The binder covers a patch of strands and loops on a lactamase from unclassified Candidatus Peregrinibacteria. This surface offers an exposed tryptophan, several charged side chains and a strand edge open to backbone pairing.

Target: MEIVYYGHSCFQIKNKKINIVMDPYDHPDLKLKLPDLKADVVTVSHAHRDHNAVHKIQDNPRVLDWPGEYEVNEVSFTGISSFHDNENGATRGENVIFIIKTNGTTVCHLGDLGCKLTEAQIDQLGQIDVLLIPMGGKVSLDAKLAKEVVEQIEPRVVIPMHYKLPDTISELAPVDDFLKVMNLASQNLDSLNLEKISVPEDKTEIVVLKPQIS

Starting minibinder, 64 residues: MRRLRLLRILDIQPTRNGVYIYFLAEDDFGVFIAYVLYPFDPDRPMTPEEAEAFLREKKRDRFR

Backbone model:
Amino acid sequence: MEIVYYGHSCFQIKNKKINIVMDPYDHPDLKLKLPDLKADVVTVSHAHRDHNAVHKIQDNPRVLDWPGEYEVNEVSFTGISSFHDNENGATRGENVIFIIKTNGTTVCHLGDLGCKLTEAQIDQLGQIDVLLIPMGGKVSLDAKLAKEVVEQIEPRVVIPMHYKLPDTISELAPVDDFLKVMNLASQNLDSLNLEKISVPEDKTEIVVLKPQIS
Amino acid sequence: MRRLRLLRILDIQPTRNGVYIYFLAEDDFGVFIAYVLYPFDPDRPMTPEEAEAFLREKKRDRFR
């Protein structure tokens, strides 16, 4: 299984069974160009242009954008209801947390989560191996609140997303703000290949993925 | 956004975190189970008819 980052909150998970794209973007203000991608499944955390560009994804993918339970190509997907703010969606609306279970690994994409998790949401998450977490602030978790959410979830690997990238017009915080707040072991990778790198058993490590953009 | 067909209400579960409304939906690939979490306790239990009307009103842009 390989996890690839394409900038903003867009990830690809691929293995022999399935090709999954999460939160594809097509927004001119991002100054990012998403490569041409194919997928069997696209997950969408919420209905904003920087997360819901399903038209960019080739091969007529199935779009999962509701809380619920899904199975595609023997891969399990769980959508968990959450909010983009701390006001039950009153200001920024709804957000779906997606959990993907494949090849004995559990990956969680928090979307644009706006607040800490409830006890019910923590119970719904269960054990998370790889957490994809926003930390850029402004419209989602900032670095300090993202640390609190990591402490709630206790994942094995944390991959930050939704942060300031070079050559973008962005009010998001840089990833270094999150790395300083977390003060954990971290490494920079081009992708997370779980056939080559094992998930830590008893601790949390940070992996910063280089965006694979042109 | 692709719109779903809401087929029927499956379950209504009031909790301290709100009301979970589970429903059967259909997209172009088939039938699946989805839910919404409504963050307020109702004064009384919802009937399936009330839950369907609520979903169609609150989520009108999401259903065919």

At the start, the binder's third strand pairs with target Pro67 and Glu69, while several binder side chains gather around target Trp66. All structures and binding effects here are computed, not measured. Each trial changes the parent, meaning the best binder so far.

## Trial 1: Positions 2 and 39

In p.Arg2Thr + p.Pro39Lys, the outgoing loop arginine grazes target Asn60 and Pro61, and the third-strand proline rests on target Asn88. The variant is expected to surpass the parent in binding, and both changes stay.

Thr2 settles against target Val63 and Asp65, hydrogen bonding to the latter through backbone and side chain, while Lys39 only brushes Asn88. Binder Met1 also reaches target Ala47. A short hydroxyl side chain may anchor the N-terminus, though neither change is tested alone.

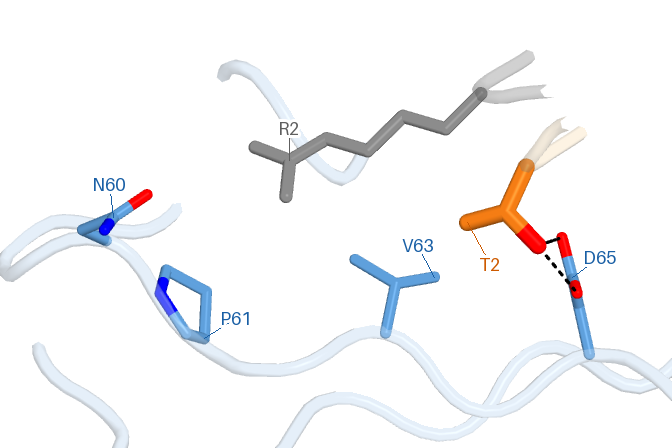
The p.Arg2Thr site, with the old side chain gray, the new one orange, and target Asn60, Pro61, Val63 and Asp65 blue. Dashes in these pictures mark polar contacts in a single prediction; the discussion ignores those that don't recur across predictions.

## Trial 2: Three aromatics

Next comes p.Phe32Trp + p.Tyr35Phe + p.Phe63Tyr. On the third strand, Phe32 touches target Tyr70, and Tyr35 hydrogen bonds to target Gln124 and the Ser81 backbone. Loop residue Phe63 meets target Trp66. Predicted binding trails the parent's by far.

No reliable bound structure emerges. Losing the Tyr35 hydroxyl could matter, as could crowding by either larger side chain.

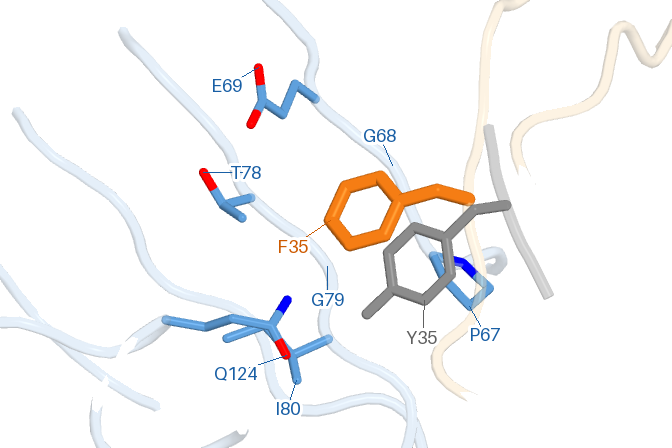
The p.Tyr35Phe site, with target residues including Pro67, Gly68 and Gln124.

## Trial 3: Position 32

The single change p.Phe32Val removes the ring lying against target Tyr70. The modelled binder holds on more tightly than the parent does, so Val32 is kept.

Valine still touches Tyr70, and its branched shape favors strands, which may steady the pairing edge. Elsewhere, binder Met1 gains target His46, while binder Val36 and Lys59 slip off target Trp66.

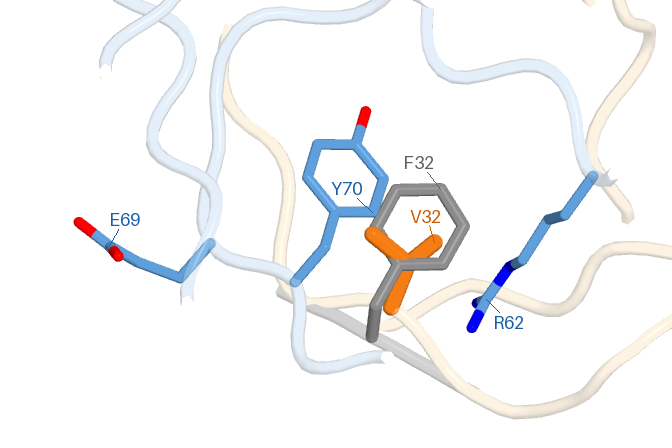
The p.Phe32Val site beside target Arg62, Glu69 and Tyr70.

## Trial 4: Positions 20, 29 and 34

Before p.Tyr20Phe + p.Phe29Ile + p.Ala34Lys, second-strand Tyr20 skims target Ala120 and Gln124, loop Phe29 covers target Pro61 and Arg62, and third-strand Ala34 abuts target Trp66. Here's the prediction: this variant binds far worse.

Its placement is uncertain. A long, charged lysine may not fit where alanine sat, but the other changes could share the blame.

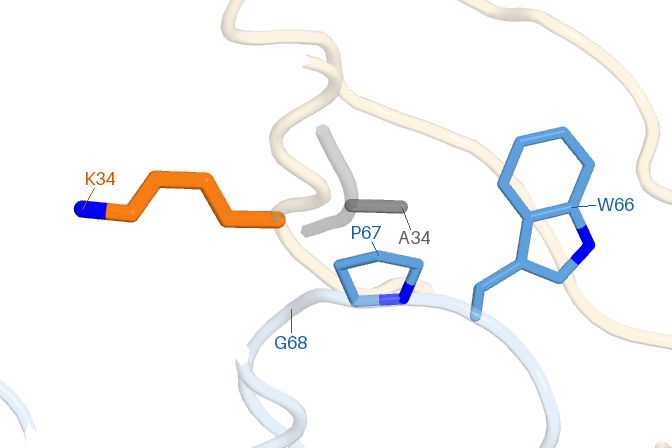
The p.Ala34Lys change laid onto the parent's pose, near target Trp66, Pro67 and Gly68.

## Trial 5: Three phenylalanines

With p.Phe23Tyr + p.Phe40Thr + p.Phe63His, two neighbors of target Trp66 change, second-strand Phe23 and loop Phe63. Loop Phe40 has no lasting target contact. If these changes are made, the binder is predicted to bind much worse.

There is no dependable complex to inspect, but more polar rings plausibly spoil the greasy surroundings of Trp66.

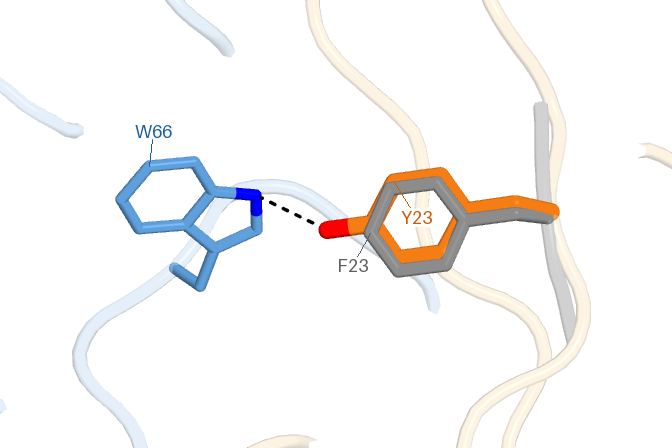
The p.Phe23Tyr site beside target Trp66.

## Trial 6: Positions 29 and 44

The pair p.Phe29Trp + p.Arg44Glu alters the ring over target Pro61 and Arg62 and a loop arginine with no regular target partner. The target is expected to be bound about as well as by the parent, which stays.

Trp29 covers the same two residues, and Glu44 remains off the interface. The larger ring seems to add little.

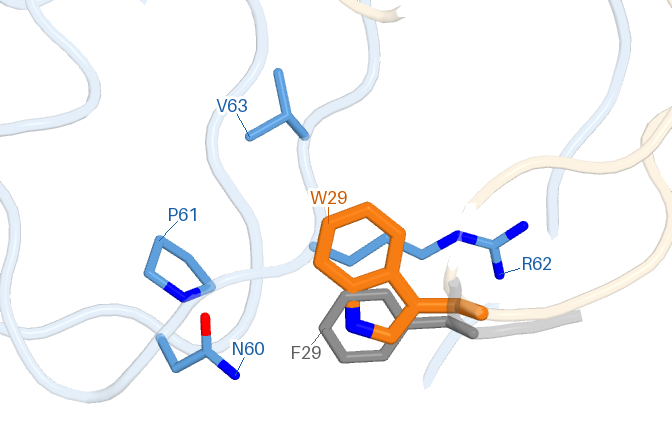
The p.Phe29Trp site with target Asn60 through Val63.

## Trial 7: Positions 2, 39 and 60

In p.Thr2Arg + p.Lys39Pro + p.Arg60Pro, two starting residues return alongside a new proline. The parent's Thr2 engages target Val63 and Asp65, Lys39 now leans on target Asn88, and loop Arg60 has no stable target contact. The variant is expected to fall far short of the parent in binding.

Arg2 makes backbone hydrogen bonds but lacks threonine's side-chain bond to Asp65, and binder Met1 loses target Val44 and His46. Pro39 touches target Phe83 and Asn88, while Pro60 stays clear. A looser N-terminus is one plausible cause.

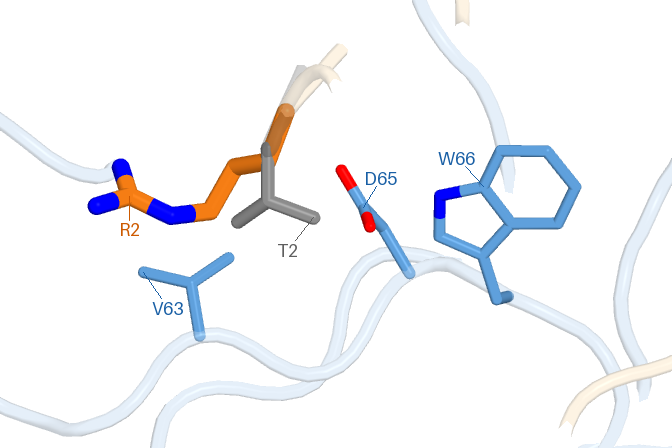
The p.Thr2Arg site with target Val63, Asp65 and Trp66.

## Trial 8: Positions 18, 37 and 60

Of the residues replaced in p.Gly18Arg + p.Leu37Glu + p.Arg60Pro, third-strand Leu37 just reaches target Ser81, while second-strand Gly18 and loop Arg60 lack lasting target contacts. Computed binding surpasses the parent's, and all three changes carry forward.

Glu37 hydrogen bonds to Ser81 and lies against it and target Phe83. Arg18 brushes target Phe83 and Asn88, and Pro60 remains away. A carboxylate can accept a bond from serine as leucine cannot, making Glu37 a likely, though unproven, contributor.

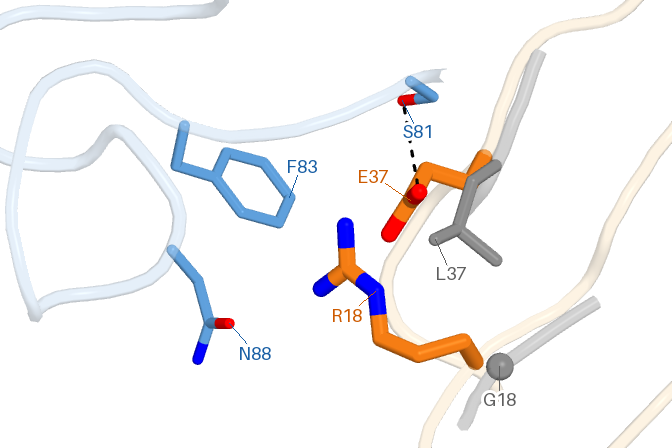
The p.Leu37Glu + p.Gly18Arg sites with target Ser81, Phe83 and Asn88.

## Trial 9: Positions 4 and 29

The changes p.Leu4Phe + p.Phe29Trp enlarge two loop residues, Leu4 on target Trp66 and Phe29 on target Pro61 and Arg62. The modelled binder holds on far more loosely than the parent does.

Phe4 still meets Trp66, but Trp29 loses Pro61. Binder Met1 leaves target Ala47, and Thr2 no longer nestles against target Val63 and Asp65. Since Trp29 was tolerated earlier, the bulkier Phe4 may be displacing the N-terminus.

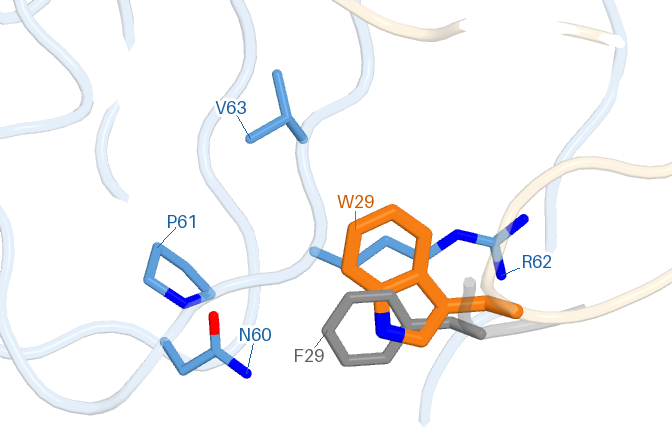
The p.Phe29Trp site near target Asn60, Pro61, Arg62 and Val63.

## Trial 10: Positions 15 and 58

In p.Thr15Tyr + p.Lys58Gln, neither the loop threonine nor the helical lysine consistently touches the target. So here's the computed verdict: binding is about the same, and the parent stays.

Tyr15 reaches target Ala120, and binder Arg16 forms a salt bridge with target Glu119. Why these additions bring no gain is unclear.

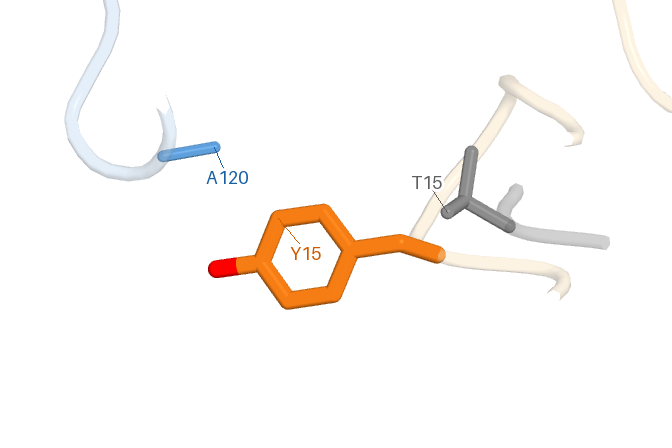
The p.Thr15Tyr site beside target Ala120.

## Trial 11: Positions 1, 4 and 18

Ahead of p.Met1Ser + p.Leu4Met + p.Arg18Met, Met1 rests on target Ala47 and Asp65, Leu4 meets target Trp66, and Arg18 grazes target Phe83 and Asn88. If all three are replaced, the binder is predicted to bind far worse.

The variant cannot be placed reliably. Serine may be too small to replace methionine's packing, but its effect is not isolated.

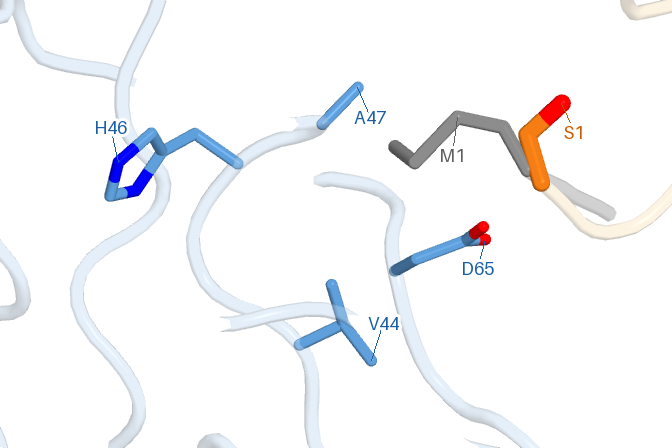
The p.Met1Ser site with target Val44, His46, Ala47 and Asp65.

## Trial 12: Positions 17, 29 and 58

The set p.Asn17Gly + p.Phe29Trp + p.Lys58Gln revisits the ring on target Pro61 and Arg62, along with loop and helix residues outside the interface. The target is expected to be bound about as well as by the parent, so nothing is kept.

Trp29 retains both partners, strengthening the suspicion that Phe4 drove the loss in trial 9.

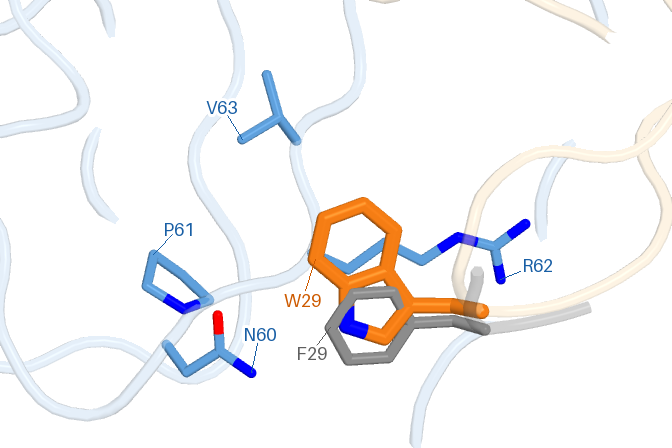
The p.Phe29Trp change alongside target Asn60 through Val63.

## Trial 13: Positions 33, 35 and 62

Now consider p.Ile33Val + p.Tyr35His + p.Arg62Met. Ile33 and Tyr35 pair with the backbones of target Glu69 and Pro67, and Tyr35 also bonds to target Ser81. The binder's loop Arg62 forms a salt bridge with target Asp65 and flanks Trp66. The variant is expected to fall far below the parent in binding.

No trustworthy arrangement results. Methionine cannot form the salt bridge, and histidine may not reach Ser81, so either could contribute.

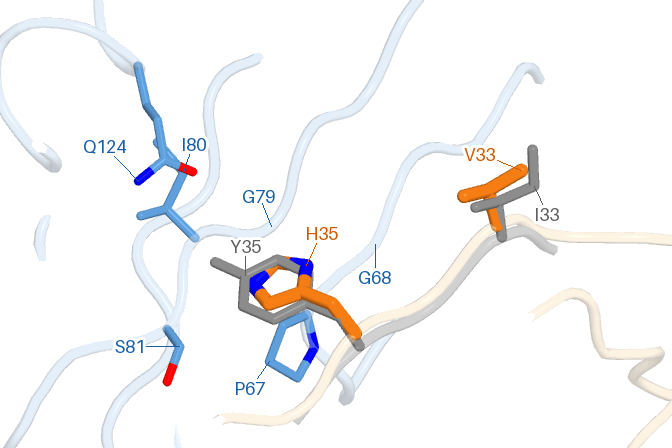
The p.Tyr35His + p.Ile33Val sites, with target residues including Pro67, Gly68 and Ser81.

## Trial 14: Positions 4, 29 and 34

With p.Leu4Phe + p.Phe29Asp + p.Ala34Tyr, two residues touching target Trp66 change, as does the ring on target Pro61 and Arg62. Predicted binding lags far behind the parent's.

The bound geometry is unresolved. Two added rings could crowd Trp66, and aspartate gives up a broad nonpolar face.

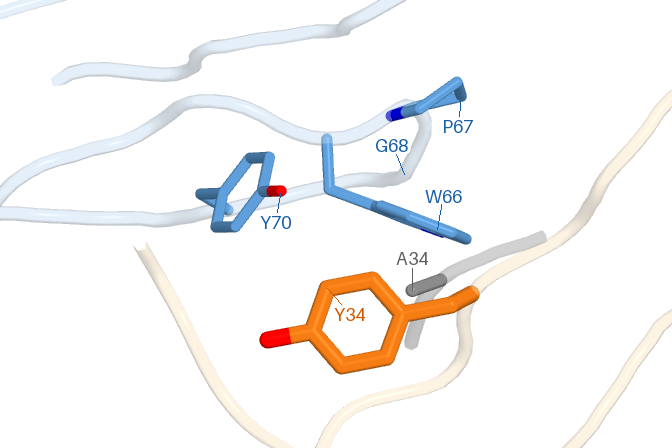
The p.Ala34Tyr site with target Trp66, Pro67, Gly68 and Tyr70.

## Trial 15: Position 31

The change p.Val31Ile lengthens a third-strand residue whose backbone hydrogen bonds to target Arg62. The modelled binder holds on about as tightly as the parent, which is retained.

Ile31 makes the same bond, probably because a backbone contact is indifferent to one extra carbon.

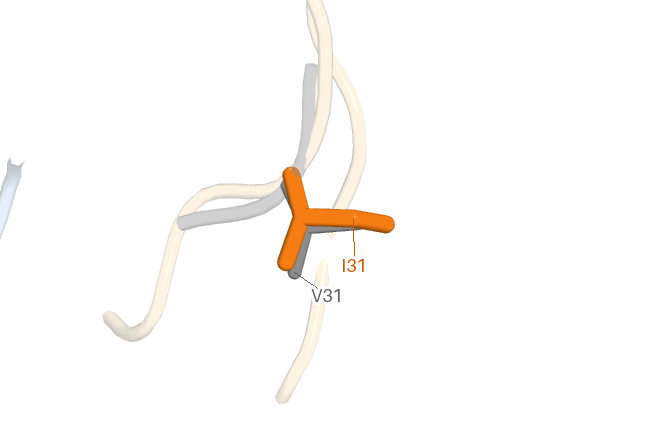
The p.Val31Ile site, with no target residue close enough to draw.

## What this target wants

The best design comes from trial 8 and is predicted to bind far better than the start, with a confidently modelled interface. It carries p.Arg2Thr + p.Gly18Arg + p.Phe32Val + p.Leu37Glu + p.Pro39Lys + p.Arg60Pro.

Final design: MTRLRLLRILDIQPTRNRVYIYFLAEDDFGVVIAYVEYKFDPDRPMTPEEAEAFLREKKPDRFR

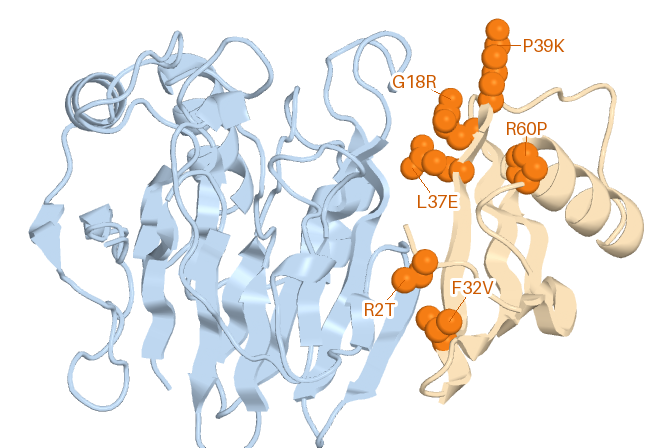
The final complex, with the target pale blue, the binder pale orange and side chains that differ from the start as orange spheres.

The predictions favor a snug, mostly nonpolar pocket around target Trp66, built from binder Leu4, Phe23, Ala34, Val36 and Phe63. Three salt bridges accompany it: binder Asp27 to target Arg62, binder Lys59 to target Glu94, and binder Arg62 to target Asp65.

Along the pairing strand, they favor compact valine at binder position 32, tyrosine at 35 and probably a hydrogen-bond acceptor at 37 for target Ser81. The N-terminus appears best served by Met1 and a small hydroxyl side chain at 2 for target Asp65. Binder position 29 accepts phenylalanine or tryptophan.

The predictions disfavor extra bulk at binder positions 4 and 34, more polar rings around target Trp66, and loss of the polar contacts made by binder Thr2, Tyr35 and Arg62. These warnings all come from combined changes, so each remains an inference.